# Designing a nanobody against NEDD8

The target was the ubiquitin-like protein NEDD8: MLIKVKTLTGKEIEIDIDPTDKIQRIKERVEEKEGIPPSQQRLIFGGKQMGDDKPASEYSIEGGSVLHLVLALRGGL

The starting nanobody, numbered sequentially along its chain, was: QVQLQESGGGLVQAGGSLRLSCVASGRTSSDLILVWFRQAPGKERKFVAAIDDDGTGYAESVKGRFTISRDNAKNTVHLQMNSLKPEDTAVYYCHSHNPFTFEGYWGKGTQVTVSS

This is the structural model for those sequences.
Amino acid sequence: MLIKVKTLTGKEIEIDIDPTDKIQRIKERVEEKEGIPPSQQRLIFGGKQMGDDKPASEYSIEGGSVLHLVLALRGGL
Amino acid sequence: QVQLQESGGGLVQAGGSLRLSCVASGRTSSDLILVWFRQAPGKERKFVAAIDDDGTGYAESVKGRFTISRDNAKNTVHLQMNSLKPEDTAVYYCHSHNPFTFEGYWGKGTQVTVSS
């Protein structure tokens, strides 16, 4: 399924994932496109921070969903 | 609603140093992440460094050469750039990022030119 990640510049990047893919895999795809290490990424959907080891389906992420990328310095959560 | 003004750009020889400043005014808060981006001619803006209350982050290409710091008393963020290379030539932009509202504001940029 195709999802979008809205980056710090306001650009939306498209990422193709399966509903069973972990959030960490989404961060790896973002690194490939944006150069931000996954450890410095926080992905937000529905106002929730998401756990790296959880599948996308746990957060009701579907085709056409828009995730927000923010920076998480020192991984403080 | 947040205004950002960069300064400290200029022409410098390779191996030299520059210190950039970004002054934030308006509706600032402790939740803001202050970010440096740079844009080389004909390229997209790329992440350089960021700072918030929890720490700092750097792009791999500048780690060990650039240091971001913050002076909270003056709402000012600095980027100390050491061991500059010609590939560091770019317009450097200050960006404020609110991780809760997703609002972002940009400064007008400051030119850094590194001659060989």

All structures and outcomes below are model predictions, and none was tested by experiment.

## CDR1, CDR3 and the surface around target Val70

The first candidate carried p.Leu34Met, and the short version was likely no change in binding. Binder position 34, in CDR1, made no lasting contact with the target as either leucine or methionine, so this exchange of similar hydrophobic side chains probably left the interface undisturbed. The starting sequence remained the working design, the best so far and the parent of the next candidate.

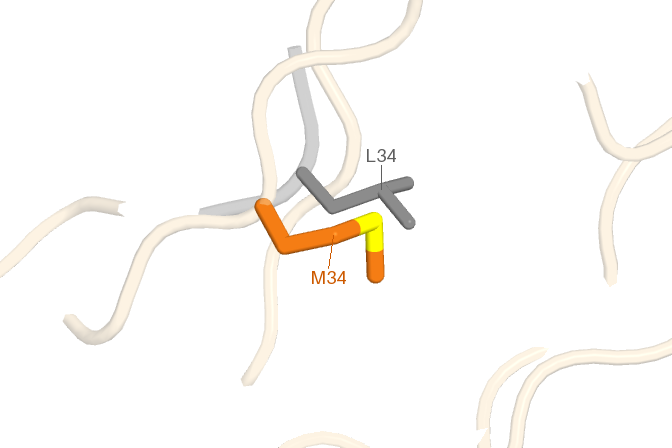
The p.Leu34Met edit, with no target residue near enough to draw; close-ups show the old side chain in gray, the new in orange and target residues in blue. Here and below, any dashes link polar atoms that lie close in one sampled model; some don't hold up in repeat predictions, and the text doesn't count them.

The binder was next altered by p.His95Ile and p.Pro99Val, both in CDR3, and its predicted grip stayed about as it was. Binder His95 had hydrogen-bonded to the backbone of target Leu8, whereas isoleucine, which cannot make that bond, only grazed target Leu8 and Thr9. Valine at 99 lay against target Val70 as proline had, although binder His97 lost its own contact with Val70. The hydrogen bond thus seemed dispensable, at least in this combination. Neither edit was kept.

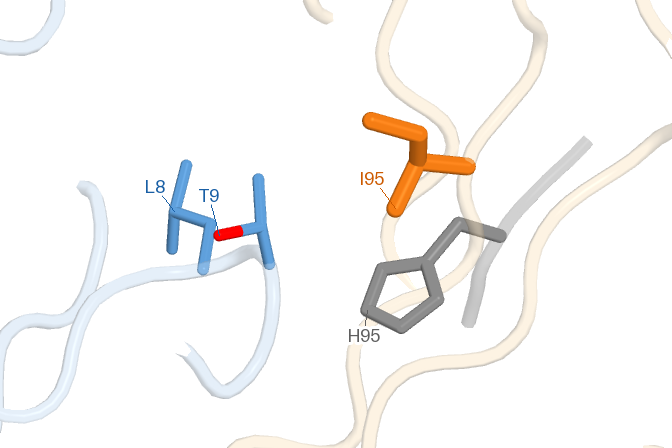
The p.His95Ile edit beside target Leu8 and Thr9.

Once p.Gly57Val and p.Phe102Leu were made, the binder was expected to grip more loosely than the working design. Binder Gly57, in CDR2, had brushed target Gln40 and Leu73, while Phe102, in CDR3, had covered target Ile44, His68 and Val70. The candidate could not be placed reliably on the target, so its new contacts were unknown. Either added bulk at 57 or shorter reach at 102 could have been responsible, and both edits were dropped.

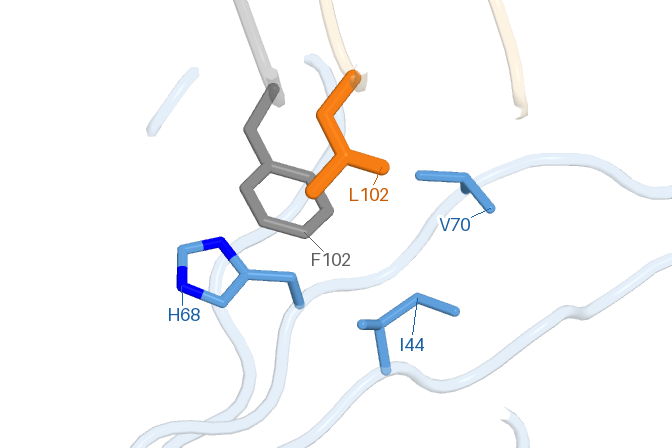
The p.Phe102Leu edit with target Ile44, His68 and Val70.

Predicted affinity after p.His97Val was reduced. Binder His97 had rested against target Leu8 and Val70, and with valine there, no dependable binding geometry emerged. Valine might seem a natural partner for those hydrophobic residues, but it is shorter than histidine, branches close to the backbone and has no polar atoms in its side chain. The site probably needed a particular shape as well as nonpolar surface. Histidine stayed.

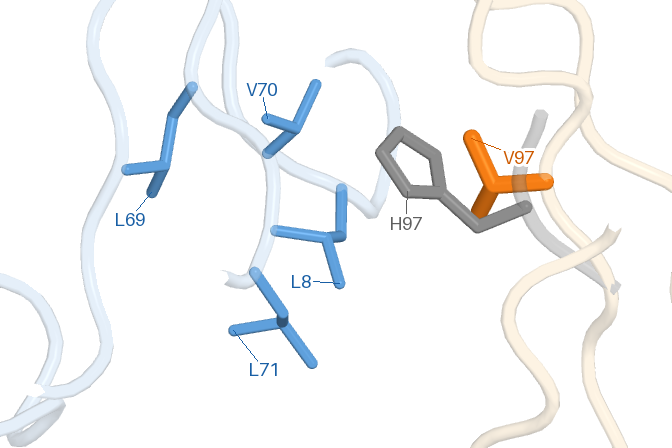
The p.His97Val variant laid onto the earlier design's pose, with target Leu8, Leu69, Val70 and Leu71.

## CDR2 and the target's C-terminal tail

With p.Gly57Ser, the binder likely ranked below the working design. The light contact of binder Gly57 with target Gln40 and Leu73 gave way to an uncertain placement of the whole nanobody. Since valine here had also been part of a weaker candidate, the position appeared to leave little room for a side chain, or to need a backbone shape that glycine adopts most easily. The edit was discarded.

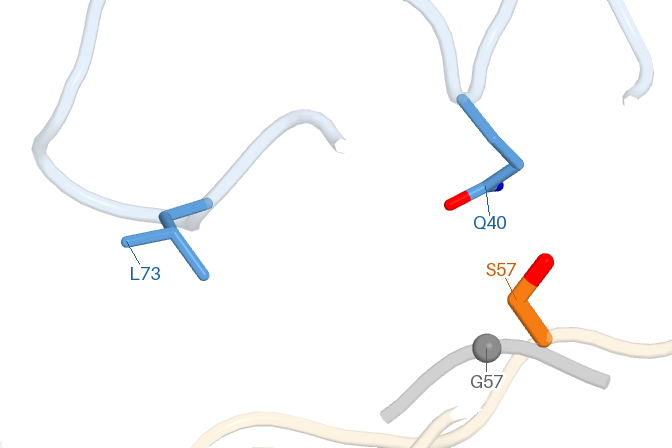
The p.Gly57Ser edit near target Gln40 and Leu73.

The candidate combining p.Ile33Leu and p.Asp54Trp seemingly had lower predicted affinity than the working design. Binder Ile33, in CDR1, had leaned on target Leu71, and Asp54, in CDR2, had formed a backbone hydrogen bond with target Arg74. No trustworthy complex was obtained. Tryptophan replaced a negative charge with a large ring beside an arginine, and leucine changed the branching next to Leu71, but their effects could not be separated. Neither was retained.

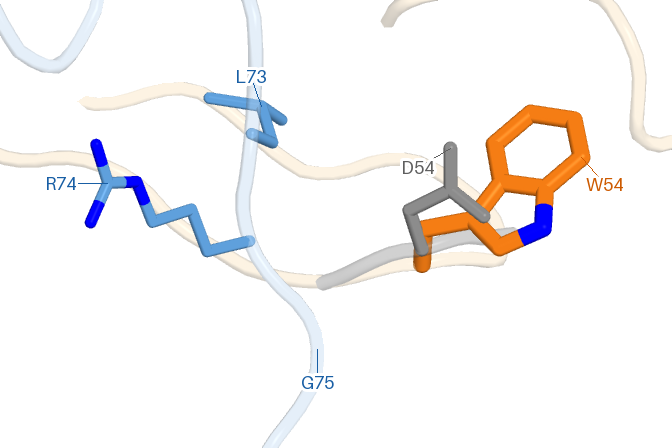
The p.Asp54Trp edit with target Leu73, Arg74 and Gly75.

For p.Gly55Val, the verdict was likely better binding. Binder Gly55, in CDR2, had only skimmed target Leu73 and Arg74, whereas valine settled against both. A compact hydrophobic group plausibly suited this spot because it could cover the leucine and the nonpolar stretch of the arginine side chain. Elsewhere, binder Val35 gained contact with target Leu71, while binder His95 lost its hydrogen bond to target Leu8, again suggesting that this bond was not essential. This candidate became the working design.

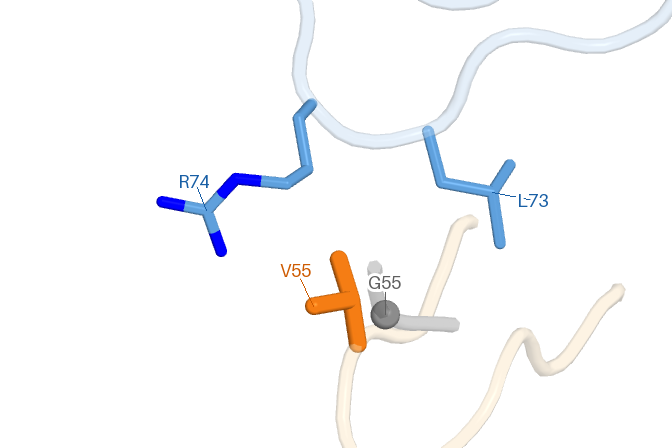
The p.Gly55Val edit beside target Leu73 and Arg74.

The new working design was altered by p.Gly57Arg, which greatly loosened its predicted grip. Binder Gly57 had sat just within reach of target Gln40 and Leu73, and the arginine candidate had no well-defined position on the target. A long, charged side chain fitted the same inference as serine and valine, namely that this site accommodated little beyond glycine. Two nearby glycines, 55 and 57, had thus responded quite differently to substitution. Gly57 was left in place.

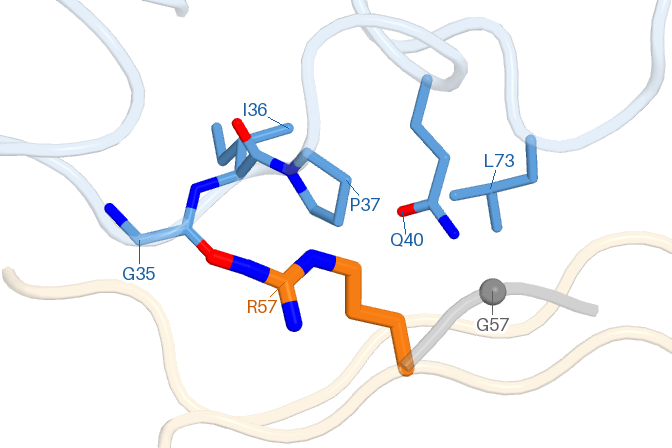
The p.Gly57Arg edit with target Gly35, Ile36, Pro37, Gln40 and Leu73.

## The hydrophobic face from target Ile44 to Leu71

Once p.Ile51Glu and p.Phe102Trp were introduced, the binder was predicted to hold the target far more loosely than the working design did. Binder Ile51, in CDR2, had made only glancing contact with target Leu73, and Phe102 had lain across target Ile44, His68 and Val70. The new arrangement could not be resolved with confidence. Isoleucine at this position commonly points into a nanobody's own core, where a charge would be costly, but the larger ring at 102 might also have contributed. Both edits were set aside.

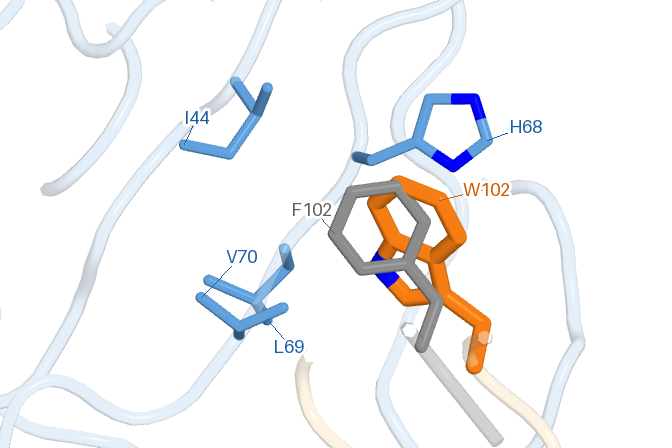
The p.Phe102Trp edit with target Ile44, His68, Leu69 and Val70.

Modelled affinity after p.Val35Tyr and p.Tyr58Gln was sharply reduced. Binder Val35, in CDR1, had nestled against target Leu71, while Tyr58, in CDR2, had lightly touched target Pro37 and Gln40. No reliable complex was available to show the replacements' contacts. Tyrosine may have overfilled the space beside Leu71, or losing the ring at 58 may have unsettled CDR2. The working design was unchanged.

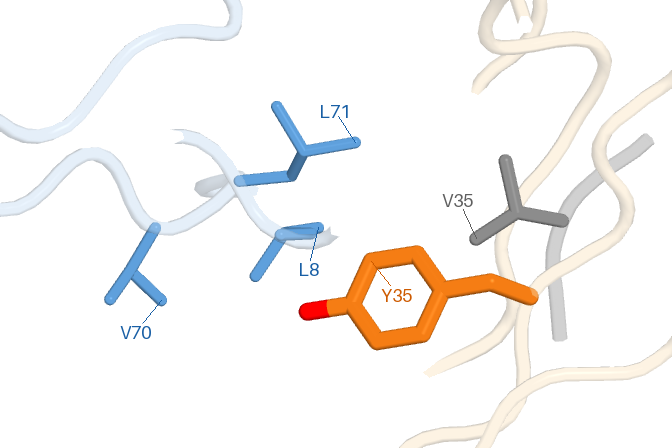
The p.Val35Tyr edit with target Leu8, Val70 and Leu71.

With p.Phe102Trp alone, the binder likely ranked below the working design. Tryptophan met the same target residues as phenylalanine, Ile44, His68 and Val70, so the contacts did not explain the decline. Its broader, rigid ring perhaps fitted the patch less comfortably. The milder outcome here also suggested that p.Ile51Glu had added to the earlier large loss. The edit was not adopted.

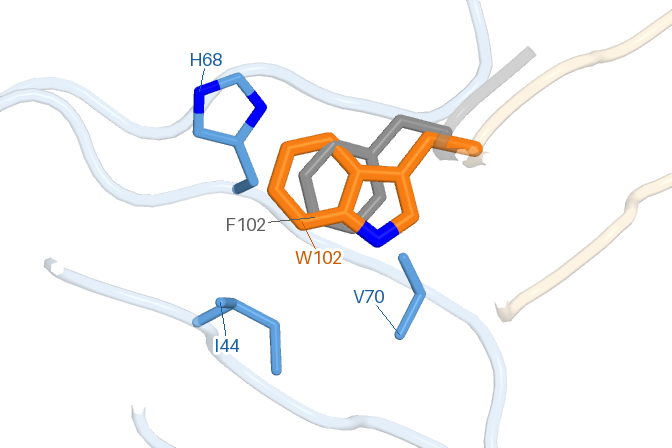
The p.Phe102Trp edit against target Ile44, His68 and Val70.

The affinity of the candidate with p.Val55Lys and p.His97Tyr appeared lower in the prediction than that of the working design. Lysine kept valine's contacts with target Leu73 and Arg74 and reached Gly75, but placed a positive charge near the arginine. In the working design, binder His97 had engaged target Leu8, Val70 and Leu71 and hydrogen-bonded to the Leu71 backbone. Tyrosine kept only the contact with Leu8. Binder Val35 and Pro99 also lost hold of target Leu71 and Val70, respectively, although binder Tyr58 gained a backbone hydrogen bond with target Gln40. Either edit could have contributed to the decline, and neither was kept.

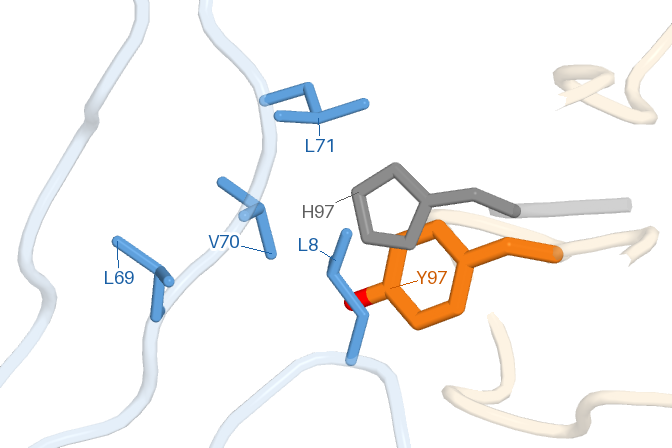
The p.His97Tyr edit with target Leu8, Leu69, Val70 and Leu71.

For p.His97Tyr by itself, the short version was likely much worse binding. Histidine's close fit against target Leu8, Val70 and Leu71 and its bond to the Leu71 backbone gave way to a complex too uncertain to interpret. With both smaller valine and larger tyrosine faring poorly, histidine seemed to offer a suitable size together with a well-placed ring nitrogen. The contacts did not explain why tyrosine had cost less alongside Lys55. His97 was retained.

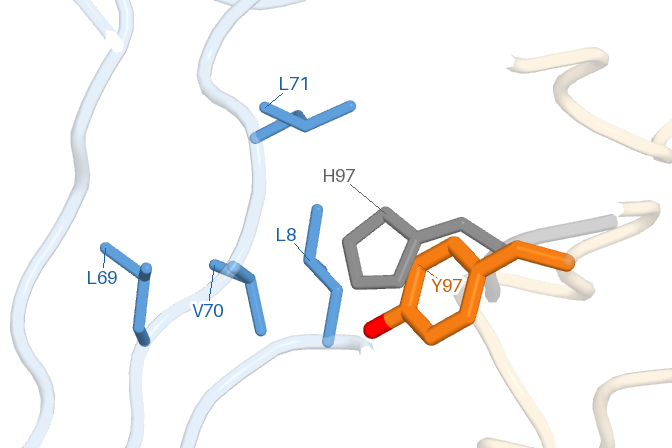
The p.His97Tyr edit alone, among target Leu8, Leu69, Val70 and Leu71.

## Target Leu73, Arg74 and the Ile44 patch

The binder was altered by p.Thr56Leu, and its modelled grip loosened. Binder Thr56, in CDR2, had grazed target Leu73, but leucine made no persistent contact with the target, though binder Asp53 came to rest against target Arg74. The extra hydrophobic bulk thus found no partner, and threonine may have helped to shape the loop. The edit was dropped.

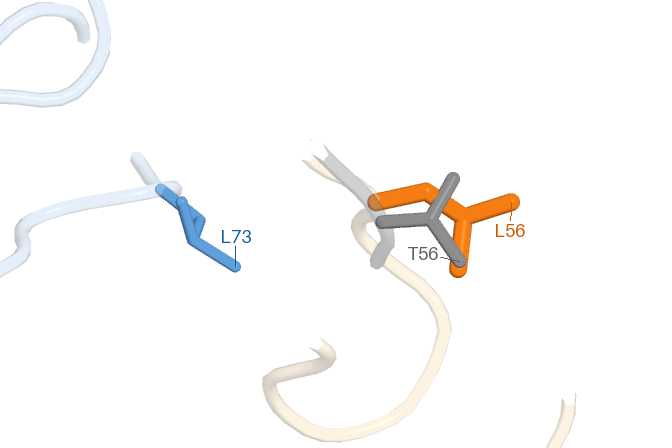
The p.Thr56Leu edit near target Leu73.

Once p.Val55Arg was made, the binder was expected to grip less tightly than the working design. Like lysine, arginine kept the contacts with target Leu73 and Arg74 and extended to Gly75. Binder Tyr58 again gained a backbone hydrogen bond with target Gln40, but binder framework residue Phe47 lost its backbone-to-backbone bond with target Glu34. Longer reach did not help, possibly because a positive side chain was poorly suited to sit beside Arg74. Val55 stayed.

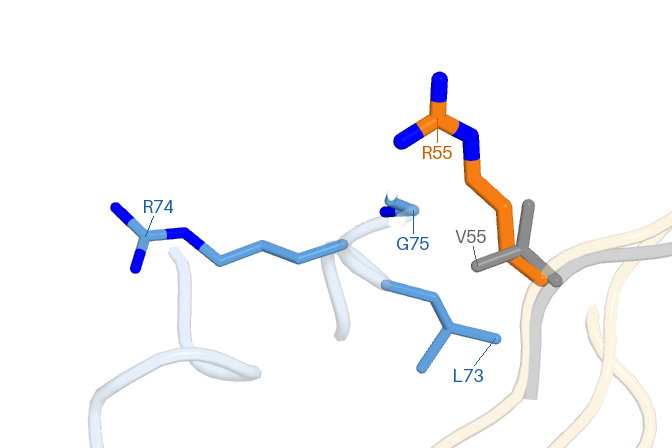
The p.Val55Arg edit with target Leu73, Arg74 and Gly75.

Predicted affinity after p.Thr28Ile and p.Phe102Met was greatly improved. Binder position 28, in CDR1, had no stable contact with the target before or after. Methionine at 102 met target Ile44, His68 and Val70, just as phenylalanine had, so the contacts alone did not account for the gain. Its flexible, unbranched chain may have followed that surface better than an aromatic ring or branched leucine could. However, neither edit was tried alone, and an indirect effect of Ile28 remained possible. Both were carried into the new working design.

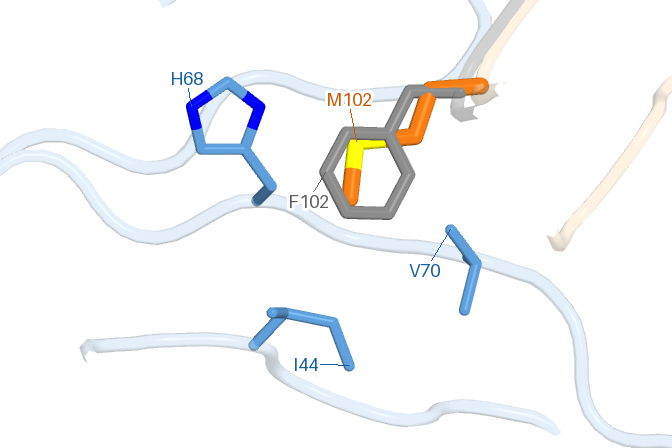
The p.Phe102Met edit against target Ile44, His68 and Val70.

With p.Asp54Val and p.His97Tyr, the binder likely ranked far below the working design. Binder Asp54 had by now formed a salt bridge with target Arg74, which valine could not make, and His97 had still held target Leu8, Val70 and Leu71, including the bond to the Leu71 backbone. The candidate found no convincing placement. Tyrosine at 97 had already caused a large predicted loss alone, so the cost of removing the aspartate remained unknown. Both edits were rejected.

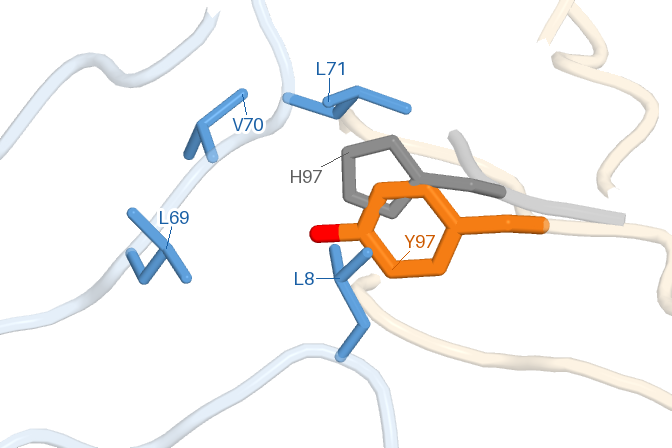
The p.His97Tyr edit with target Leu8, Leu69, Val70 and Leu71.

## The whole interface

The best design overall carried p.Thr28Ile, p.Gly55Val and p.Phe102Met. It was predicted to bind far better than the starting nanobody, with a confidently modelled interface.

Its sequence was: QVQLQESGGGLVQAGGSLRLSCVASGRISSDLILVWFRQAPGKERKFVAAIDDDVTGYAESVKGRFTISRDNAKNTVHLQMNSLKPEDTAVYYCHSHNPFTMEGYWGKGTQVTVSS

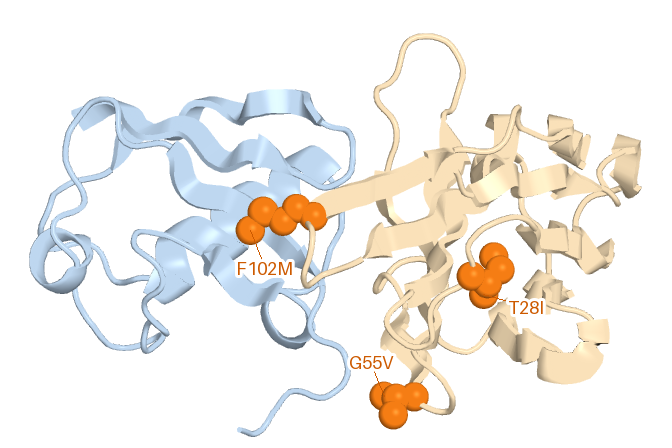
The final complex, with the target in pale blue, the binder in pale orange and side chains that differ from the start as orange spheres.

The predictions favored close, well-sized coverage of NEDD8's hydrophobic face. Target Leu8, Val70 and Leu71 were best served by binder His97, which combined ring contact with a hydrogen bond to the target backbone. Around it, binder Ile33 and Val35 met Leu71, while His95 and Pro99 met Leu8 and Val70, respectively, and appeared more tolerant of change. The patch at target Ile44, His68 and Val70 took a hydrophobic side chain at binder position 102, with methionine in the best design, though only tested together with Ile28.

At the target's tail, the predictions favored a compact hydrophobic residue at binder position 55 against Leu73 and Arg74. Binder Ala50 and Asp52 also lay against Leu73, and Asp52, Asp53 and Asp54 formed salt bridges with Arg74. The binder's framework completed the interface, with Phe37 and Trp106 at the target's Leu8–Thr9 loop, Glu44 paired with target Lys11, and Lys46 and Phe47 along target Lys33 to Pro37. These framework positions were never varied, so their side-chain preferences remained open.

In the binder, the predictions argued against replacing Gly57 or His97, placing a positive charge at 55, and using leucine at 56 or tryptophan at 102. Overall, they favored side chains that matched the available space and the neighboring charge over ones that simply added bulk.